A phenylalanine stood out among the many arginines of the binding site on the target, an RNA 2',3'-cyclic phosphodiesterase from a Betaproteobacteria bacterium.

Target sequence: MSEAAETVRLFFALWPANALQEKLAIWARQAADRGRAMRRENIHLTLAFLGATEASLIPSLTAHALSVRFGPIRLPLDRVGYWKHNRIIWCGAGEEPQALVALVDALRTRLDAGGIHYDHKPFVSHITLVRNAHGLPAVPAWIPLVWQAHDFALVSSTRVEGRVSYAVLQRFPAAAD

Starting minibinder, 65 residues in three helices: DDLDLILEEFEYNGDDPEMRAKAYRYFELNDRYYDELDSLSEEEKAEIKAEQKQLEKELLEIIDR

Folding the sequences together gives this model.
Amino acid sequence: MSEAAETVRLFFALWPANALQEKLAIWARQAADRGRAMRRENIHLTLAFLGATEASLIPSLTAHALSVRFGPIRLPLDRVGYWKHNRIIWCGAGEEPQALVALVDALRTRLDAGGIHYDHKPFVSHITLVRNAHGLPAVPAWIPLVWQAHDFALVSSTRVEGRVSYAVLQRFPAAAD
Amino acid sequence: DDLDLILEEFEYNGDDPEMRAKAYRYFELNDRYYDELDSLSEEEKAEIKAEQKQLEKELLEIIDR
């Protein structure tokens, strides 16, 4: 029957539209200095990191994610910062929107109920802009943006010639009001 | 580009002690290289880069386990 379970690296995320990804990527390239700016197509906000996961669980993950009820999220991207412990420059909200916290809590509750492994560290929302950074540069200035998110996504992470490539497998819309 | 994968993994799974130790050594070497750029000899620069390349190899082996 199955000899070895095929695995795929998975996470749930808010996935910005191309136009927002492009604005963030432009800033990141200017701010990267000696760091590694995120490629436009990879920019996202992780909700739950699952890591290596049996591919056979994808239908179950999809069913759990479809059962999550949440409203549209207005996410002000009004802060940029640097975390020394993992060397990233990030952007995010000064105050976490309650709708975003509620979405993550609901998603984690469903994953727990399904026995799905994920990273249980406390949720701190951020969009990674630069990895292997040396600090937060004085220029360019951060210009706040607002992200109106109406769905979240299940995303796979694959390795192509040593590079990370992300693919959105499915989107899960917010509840209609 | 192997570095991109290592940095992604460390962002989310940096609690593994072996991975953490090697990543922090990599960052220490990176900091020294740039902070001491004007005072490092060419031999010292080459030694730093060689150790970083070995650490990248080792980190990838951990990721691929």

All structures and binding effects described here were computed, not measured. Each trial made swaps in the template, meaning the best binder up to that point.

## Trial 1: L5D/D31Y

The binder's Leu5, in helix 1, rested against target Arg159, while its Asp31, in helix 2, formed a salt bridge with target Arg87 and a hydrogen bond with His134. After L5D/D31Y, the binder was predicted to bind far more loosely, and the template stood. The variant could not be placed reliably. Losing either the nonpolar contact or the charge pair may have been responsible.

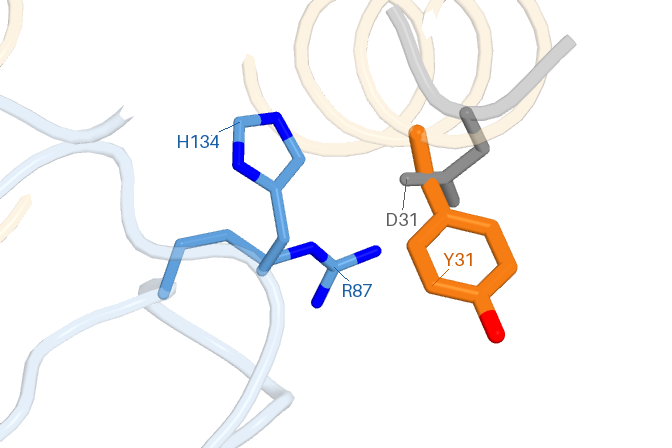
D31Y beside target Arg87 and His134, with the old side chain gray, the new one orange and target residues blue. Each close-up shows one of several predicted models, with close polar atoms joined by dashes; the text counts only contacts that most of the models share.

## Trial 2: L7F/F27W

Leu7 in helix 1 lay against target Arg131 and Asn132, and Phe27 in helix 2 against target Arg87. With L7F/F27W, predicted affinity improved over the template, and both swaps were carried forward.

Phe7 kept its partners and also reached target Arg36. Trp27 added contact with target Asn86 and a hydrogen bond to Asn132, although binder Asp31 lost its bond to target His134. Broad rings suit the flat ends of arginines, and tryptophan brings a hydrogen-bond donor, so either swap could have helped.

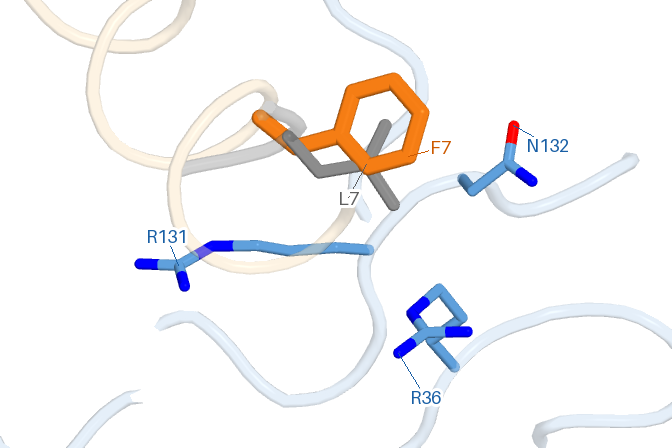
L7F with target Arg36, Arg131 and Asn132.

## Trial 3: E9M/Y34M

Glu9 in helix 1 formed a salt bridge with target Arg9, and Tyr34 in helix 2 leaned on target Arg34. The E9M/Y34M variant was expected to leave the binder much less able to bind, and it was dropped.

Met9 touched target Arg9 and Phe49, Met34 still met target Arg34, and binder Tyr24 gained a hydrogen bond to the backbone of target His85. These contacts apparently could not make up for the lost charge, the lost ring, or both.

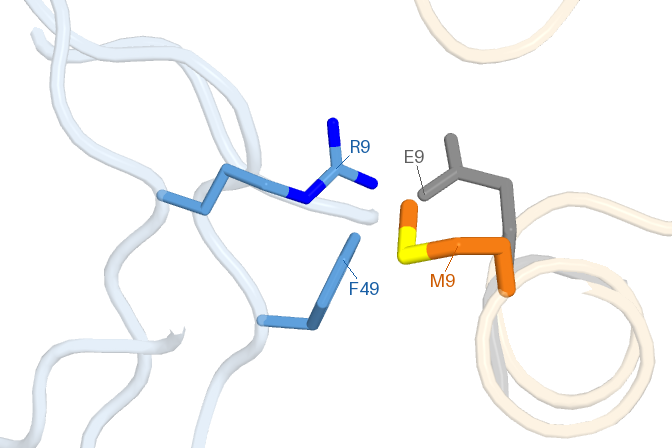
E9M with target Arg9 and Phe49.

## Trial 4: E11K/L60Y

Glu11 in helix 1 hydrogen-bonded to target His126 and Thr128 and paired with Arg131, while Leu60 in helix 3 only grazed target Arg159. The takeaway for E11K/L60Y was that modelled binding deteriorated sharply, so the template stayed. No dependable pose emerged, but a lysine facing an arginine would plausibly turn attraction into repulsion.

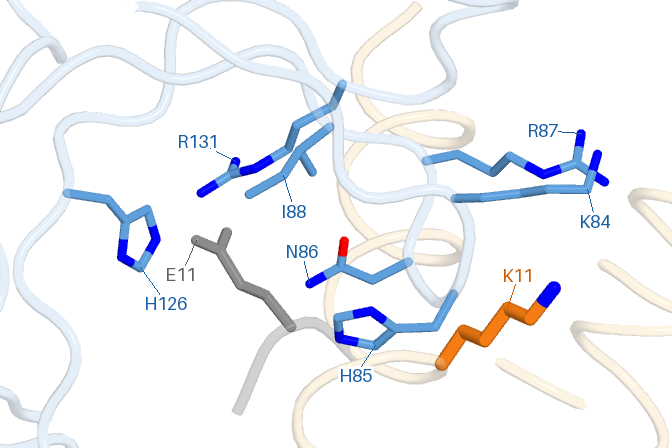
E11K laid onto the earlier design's pose, near target Asn86, His126 and Arg131.

## Trial 5: D2E/E11S/N13E/L60R

Binder Asp2, in the opening loop, paired with target Arg159, and Glu11 held its polar network. Binder Asn13, in a loop, and Leu60 brushed target Phe49 and Arg159, respectively. The binder bearing D2E/E11S/N13E/L60R was predicted to fall far short of the template and was set aside.

Its placement was uncertain. Serine lacks glutamate's reach and charge, and Arg60 might have repelled target Arg159, but the four effects could not be separated.

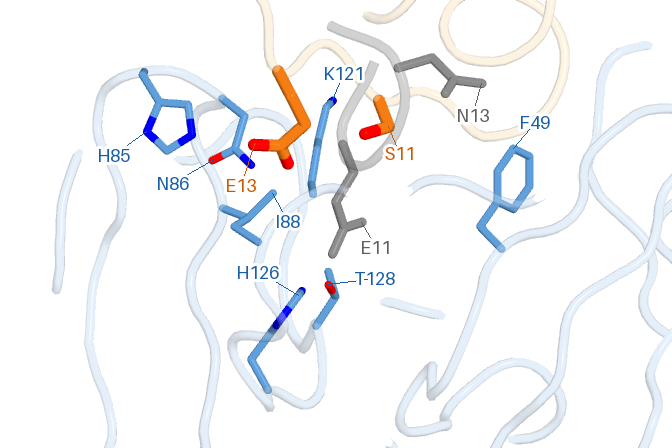
E11S and N13E with target Phe49, Lys121, His126 and Thr128.

## Trial 6: E11N/D31Q

Binder Glu11 and Asp31 formed salt bridges with target Arg131 and Arg87, respectively. In this binder, E11N/D31Q greatly reduced computed binding, and neither swap was kept. There was no trustworthy pose to inspect. Amides can still hydrogen-bond, so the loss suggested that charge or exact length mattered at one or both positions.

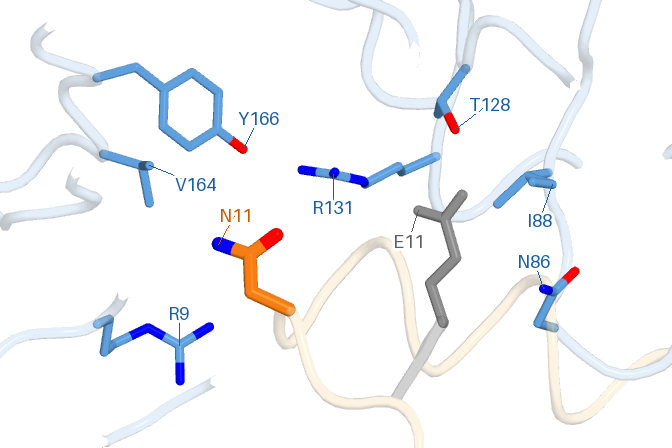
E11N overlaid on the earlier design's pose, near target Asn86, Thr128 and Arg131.

## Trial 7: D1S/E8L/Y12R/D31V

Binder Asp1 and Asp31 paired with target Arg36 and Arg87, respectively. In helix 1, Glu8 bridged to target Arg9, touched Arg131 and hydrogen-bonded to Ser157 and Tyr166. Binder Tyr12 lay on target Thr46 and Phe49, with a hydrogen bond to Thr46 and a backbone hydrogen bond to Lys121.

After D1S/E8L/Y12R/D31V, the binder was expected to bind much more weakly, and the template was unchanged. No pose was convincing. Removing three acids and adding an arginine probably suited this positive surface poorly.

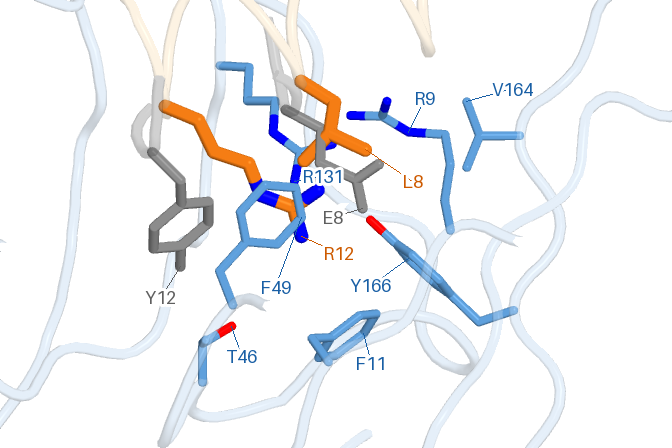
Y12R and E8L with target Arg9, Thr46, Phe49, Arg131 and Tyr166.

## Trial 8: E8W/E9H

Binder Glu8 and Glu9 both paired with target Arg9, and Glu8 also bonded to target Ser157 and Tyr166. Under E8W/E9H, predicted affinity diminished steeply versus the template, and the swaps were discarded. The variant found no reliable position. Both acids facing the arginine were gone, and tryptophan may also have been too bulky for this polar spot.

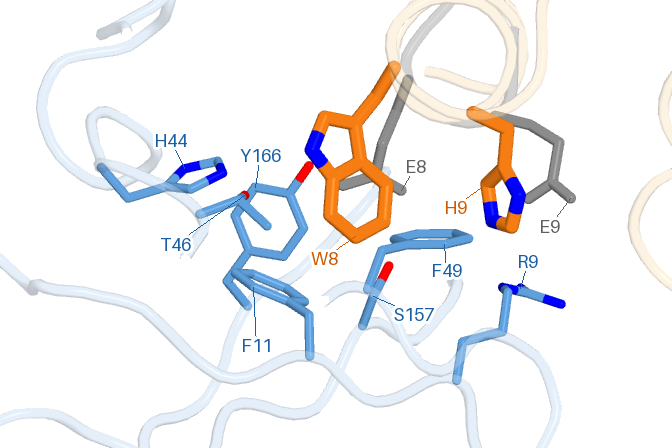
E8W and E9H with target Arg9, Phe49, Ser157 and Tyr166.

## Trial 9: E9A/E11M

Binder Glu9 engaged target Arg9, and Glu11 engaged target His126, Thr128 and Arg131. The E9A/E11M variant was modelled as far less able to bind and was not kept.

The binder shifted, leaving Ala9 without a steady partner and Met11 against target Phe49. Among other changes, binder Asp4 picked up target Arg131, and Phe7 traded target Arg36 and Asn132 for Ile88. One or both glutamates had probably held helix 1 in register.

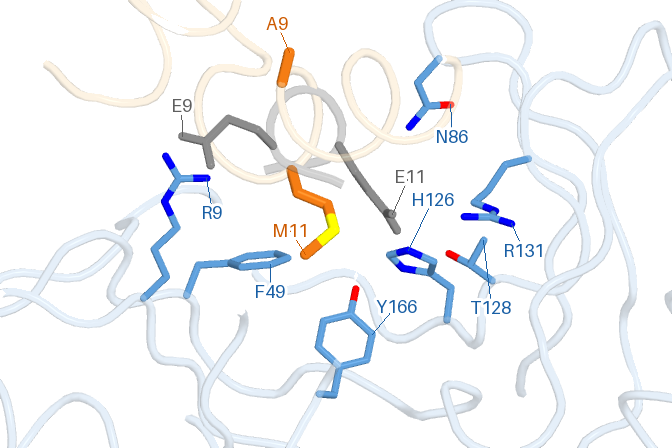
E11M and E9A with target Arg9, Phe49, His126, Thr128 and Arg131.

## Trial 10: D2E/E11Y

Binder Asp2 paired with target Arg159, while Glu11 reached target His126, Thr128 and Arg131. For D2E/E11Y, the takeaway was a large decline in predicted binding, so the template remained. The new contacts could not be assigned. Position 2 kept its charge, making the bulky, neutral Tyr11 the likelier cause, though it was not tested alone.

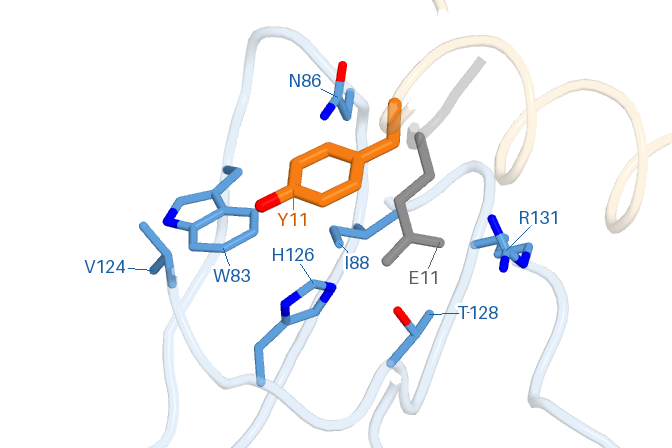
E11Y with target Ile88, His126, Thr128 and Arg131.

## Trial 11: L5Y/E8D/G14D/R65Q

In this template, binder Leu5 touched target Arg9, Arg159 and Val164, and Glu8 engaged target Arg9, Arg131, Ser157 and Tyr166. The binder's loop residues Gly14 and Arg65 had no steady partners. The binder bearing L5Y/E8D/G14D/R65Q outperformed the template in the predictions and replaced it.

Tyr5 rested on target Arg159. The shorter Asp8 moved its salt bridge to target Arg131 and kept the bond to Tyr166, while Asp14 hydrogen-bonded to target His85. Gln65 stayed free. Elsewhere, binder Asp31 regained target His134, Asp35 paired with target Arg34 and Leu60 settled on target Arg159, although Phe7 lost target Arg36 and Arg131. The new polar links and the more negative net charge may both have contributed.

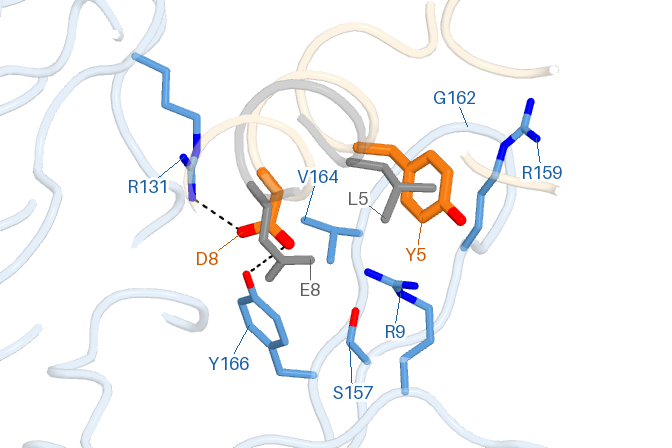
E8D and L5Y with target Arg9, Arg131, Arg159 and Tyr166.

## Trial 12: D2Y/Y5R/Y12R/D14V

Binder Asp2 and Tyr5 both met target Arg159, Tyr12 engaged target Thr46, Phe49 and Lys121, and Asp14 bonded to target His85. After D2Y/Y5R/Y12R/D14V, predicted binding was far looser, and all four swaps were dropped. No credible pose resulted. Two fewer acids and two more arginines likely worked against the site's positive charge.

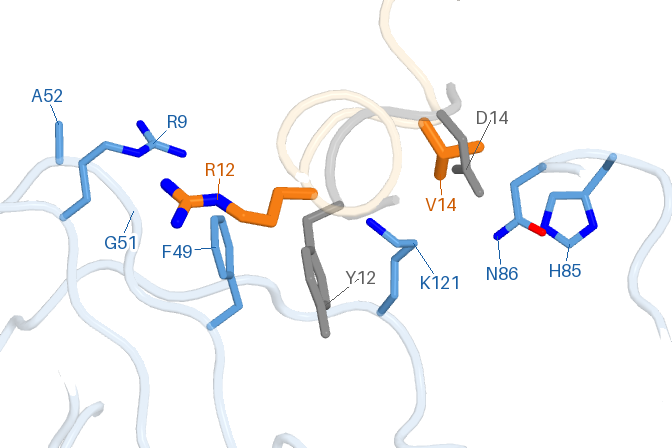
Y12R and D14V laid onto the earlier design's pose, near target Phe49, His85 and Lys121.

## Trial 13: L3E/Y5I/D31F/L60I

Leu3 in helix 1 lay against target Arg36, and binder Tyr5 and Leu60 against target Arg159. Binder Asp31 linked target Arg87 and His134. With L3E/Y5I/D31F/L60I, computed affinity fell far below that of the template, which was retained. The pose was unresolved. Phenylalanine could not reproduce Asp31's polar bonds, though altered packing at the other positions might have mattered as much.

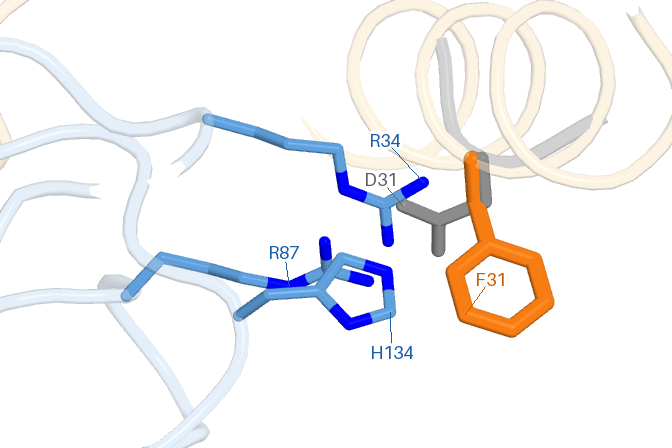
D31F overlaid on the earlier design's pose, with target Arg34, Arg87 and His134.

## Trial 14: D31E/D35H

On helix 2, Asp31 held target Arg87 and His134, and Asp35 formed a salt bridge with target Arg34. The D31E/D35H variant was predicted to be much less able to bind and was abandoned. It could not be positioned with confidence. Since Glu31 preserved the charge, its extra length, the lost acid at position 35, or both may have caused the drop.

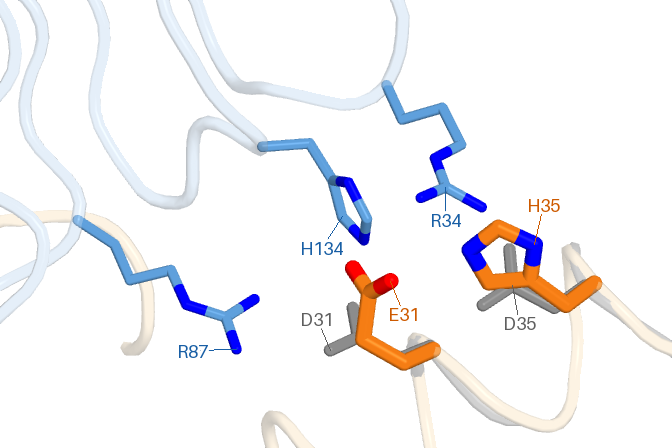
D31E and D35H laid onto the earlier design's pose, with target Arg34, Arg87 and His134.

## Trial 15: D2N/E11M

Binder Asp2 paired with target Arg159, and Glu11 now touched target Ile88 as well as His126, Thr128 and Arg131. The takeaway for D2N/E11M was that computed binding deteriorated greatly, leaving the template in place.

Asn2 only skimmed target Arg159 and Gly162, and Met11 made glancing contacts around target His126. Binder Asp4 gained target Arg131 and Phe7 recovered target Arg36, evidently without compensating. Methionine roughly matches glutamate in size, which pointed to the missing carboxylates.

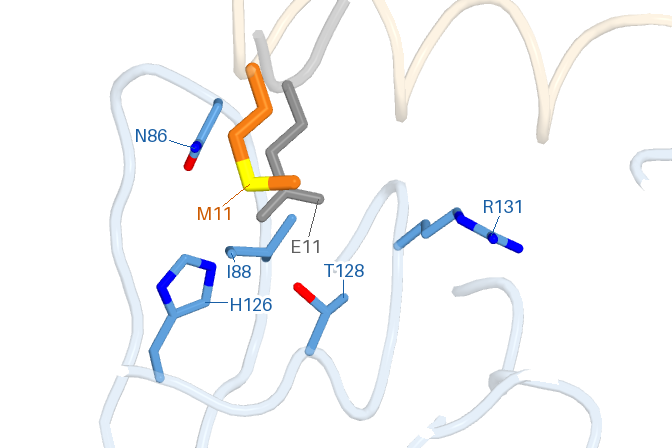
E11M with target Asn86, Ile88, His126, Thr128 and Arg131.

## Trial 16: F10Y/N30S

Phe10 in helix 1 sat against target Asn86, while Asn30 in helix 2 had no lasting target contact. In this binder, F10Y/N30S boosted predicted binding, and the variant became the template.

Ser30 hydrogen-bonded to target Asn132, Tyr10 had no steady partner, and binder Glu9 added packing against target Arg9. However, binder Tyr12 lost its hydrogen bonds to target Thr46 and Lys121, and Asp14 lost its bond to target His85. The small serine may have fitted well, but these mixed changes did not clearly explain the gain.

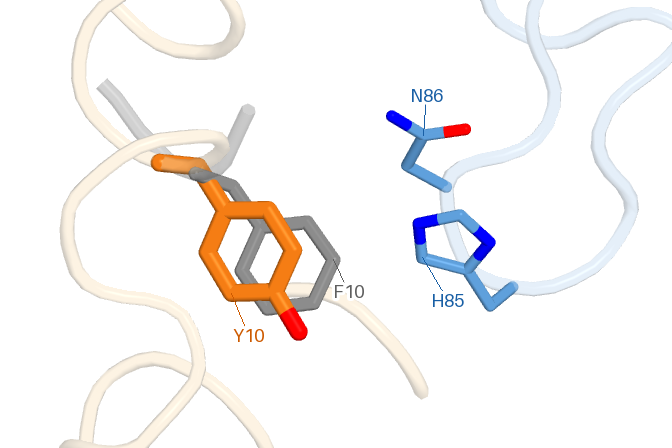
F10Y with target His85 and Asn86.

## Trial 17: Y5Q/Y34F

Binder Tyr5 now lay across target Arg9, Ser157 and Val164, and Tyr34 against target Arg34. After Y5Q/Y34F, the binder was expected to bind far more loosely, and the swaps were not kept.

Gln5 bonded to target Ser157 and touched Val164, and Phe34 kept target Arg34, but the pose shifted. Binder Tyr10 reached target Phe49 and Asp64 paired with target Arg9, while Leu3 left target Arg36 and Asp8 lost its bond to target Tyr166. The ring at position 5 may have steadied helix 1, although a role for the Tyr34 hydroxyl could not be excluded.

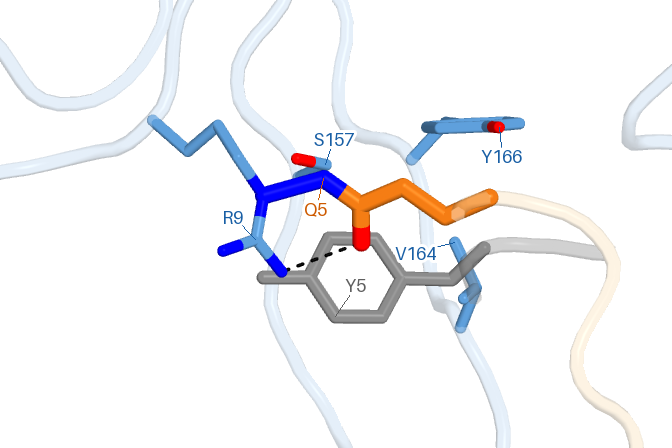
Y5Q with target Arg9, Ser157, Val164 and Tyr166.

## The final design and what the target wanted

The best design came from trial 16. It carried L5Y/L7F/E8D/F10Y/G14D/F27W/N30S/R65Q, had a confidently modelled interface and was predicted to bind far better than the start.

Final sequence: DDLDYIFDEYEYNDDDPEMRAKAYRYWELSDRYYDELDSLSEEEKAEIKAEQKQLEKELLEIIDQ

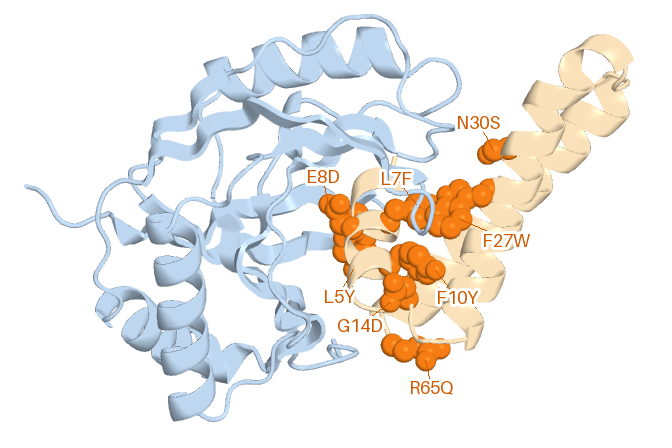
The final complex, with the target pale blue, the binder pale orange and side chains that differ from the start as orange spheres.

The predictions favored an acidic binder face against this arginine-rich site. On helix 1, Asp8 met target Arg131 and Tyr166, Glu9 met target Arg9, and Glu11 bonded to target His126. On helix 2, Asp31 held target Arg87 and His134, and Asp35 held target Arg34. Near the chain ends, binder Asp1 and Asp64 paired with target Arg36 and Arg159, while Asp2 and Asp4 added hydrogen bonds.

Among those acids, the predictions favored aromatic rings: Tyr5 on target Arg9 and Val164, Phe7 on target Arg131, Tyr12 on target Phe49, Trp27 on target Arg87 and Tyr34 on target Arg34. A small hydroxyl side chain at position 30 appeared to suit target Asn132.

Swaps always came in groups, so each preference remained an inference. Still, every variant that replaced binder Glu9, Glu11, Tyr12 or Asp31 was predicted to bind far worse, as were those replacing Asp2 or Tyr34. The predictions favored keeping those residues and an acid at position 8, and avoiding both added positive charge at the interface and nonpolar replacements for its salt bridges.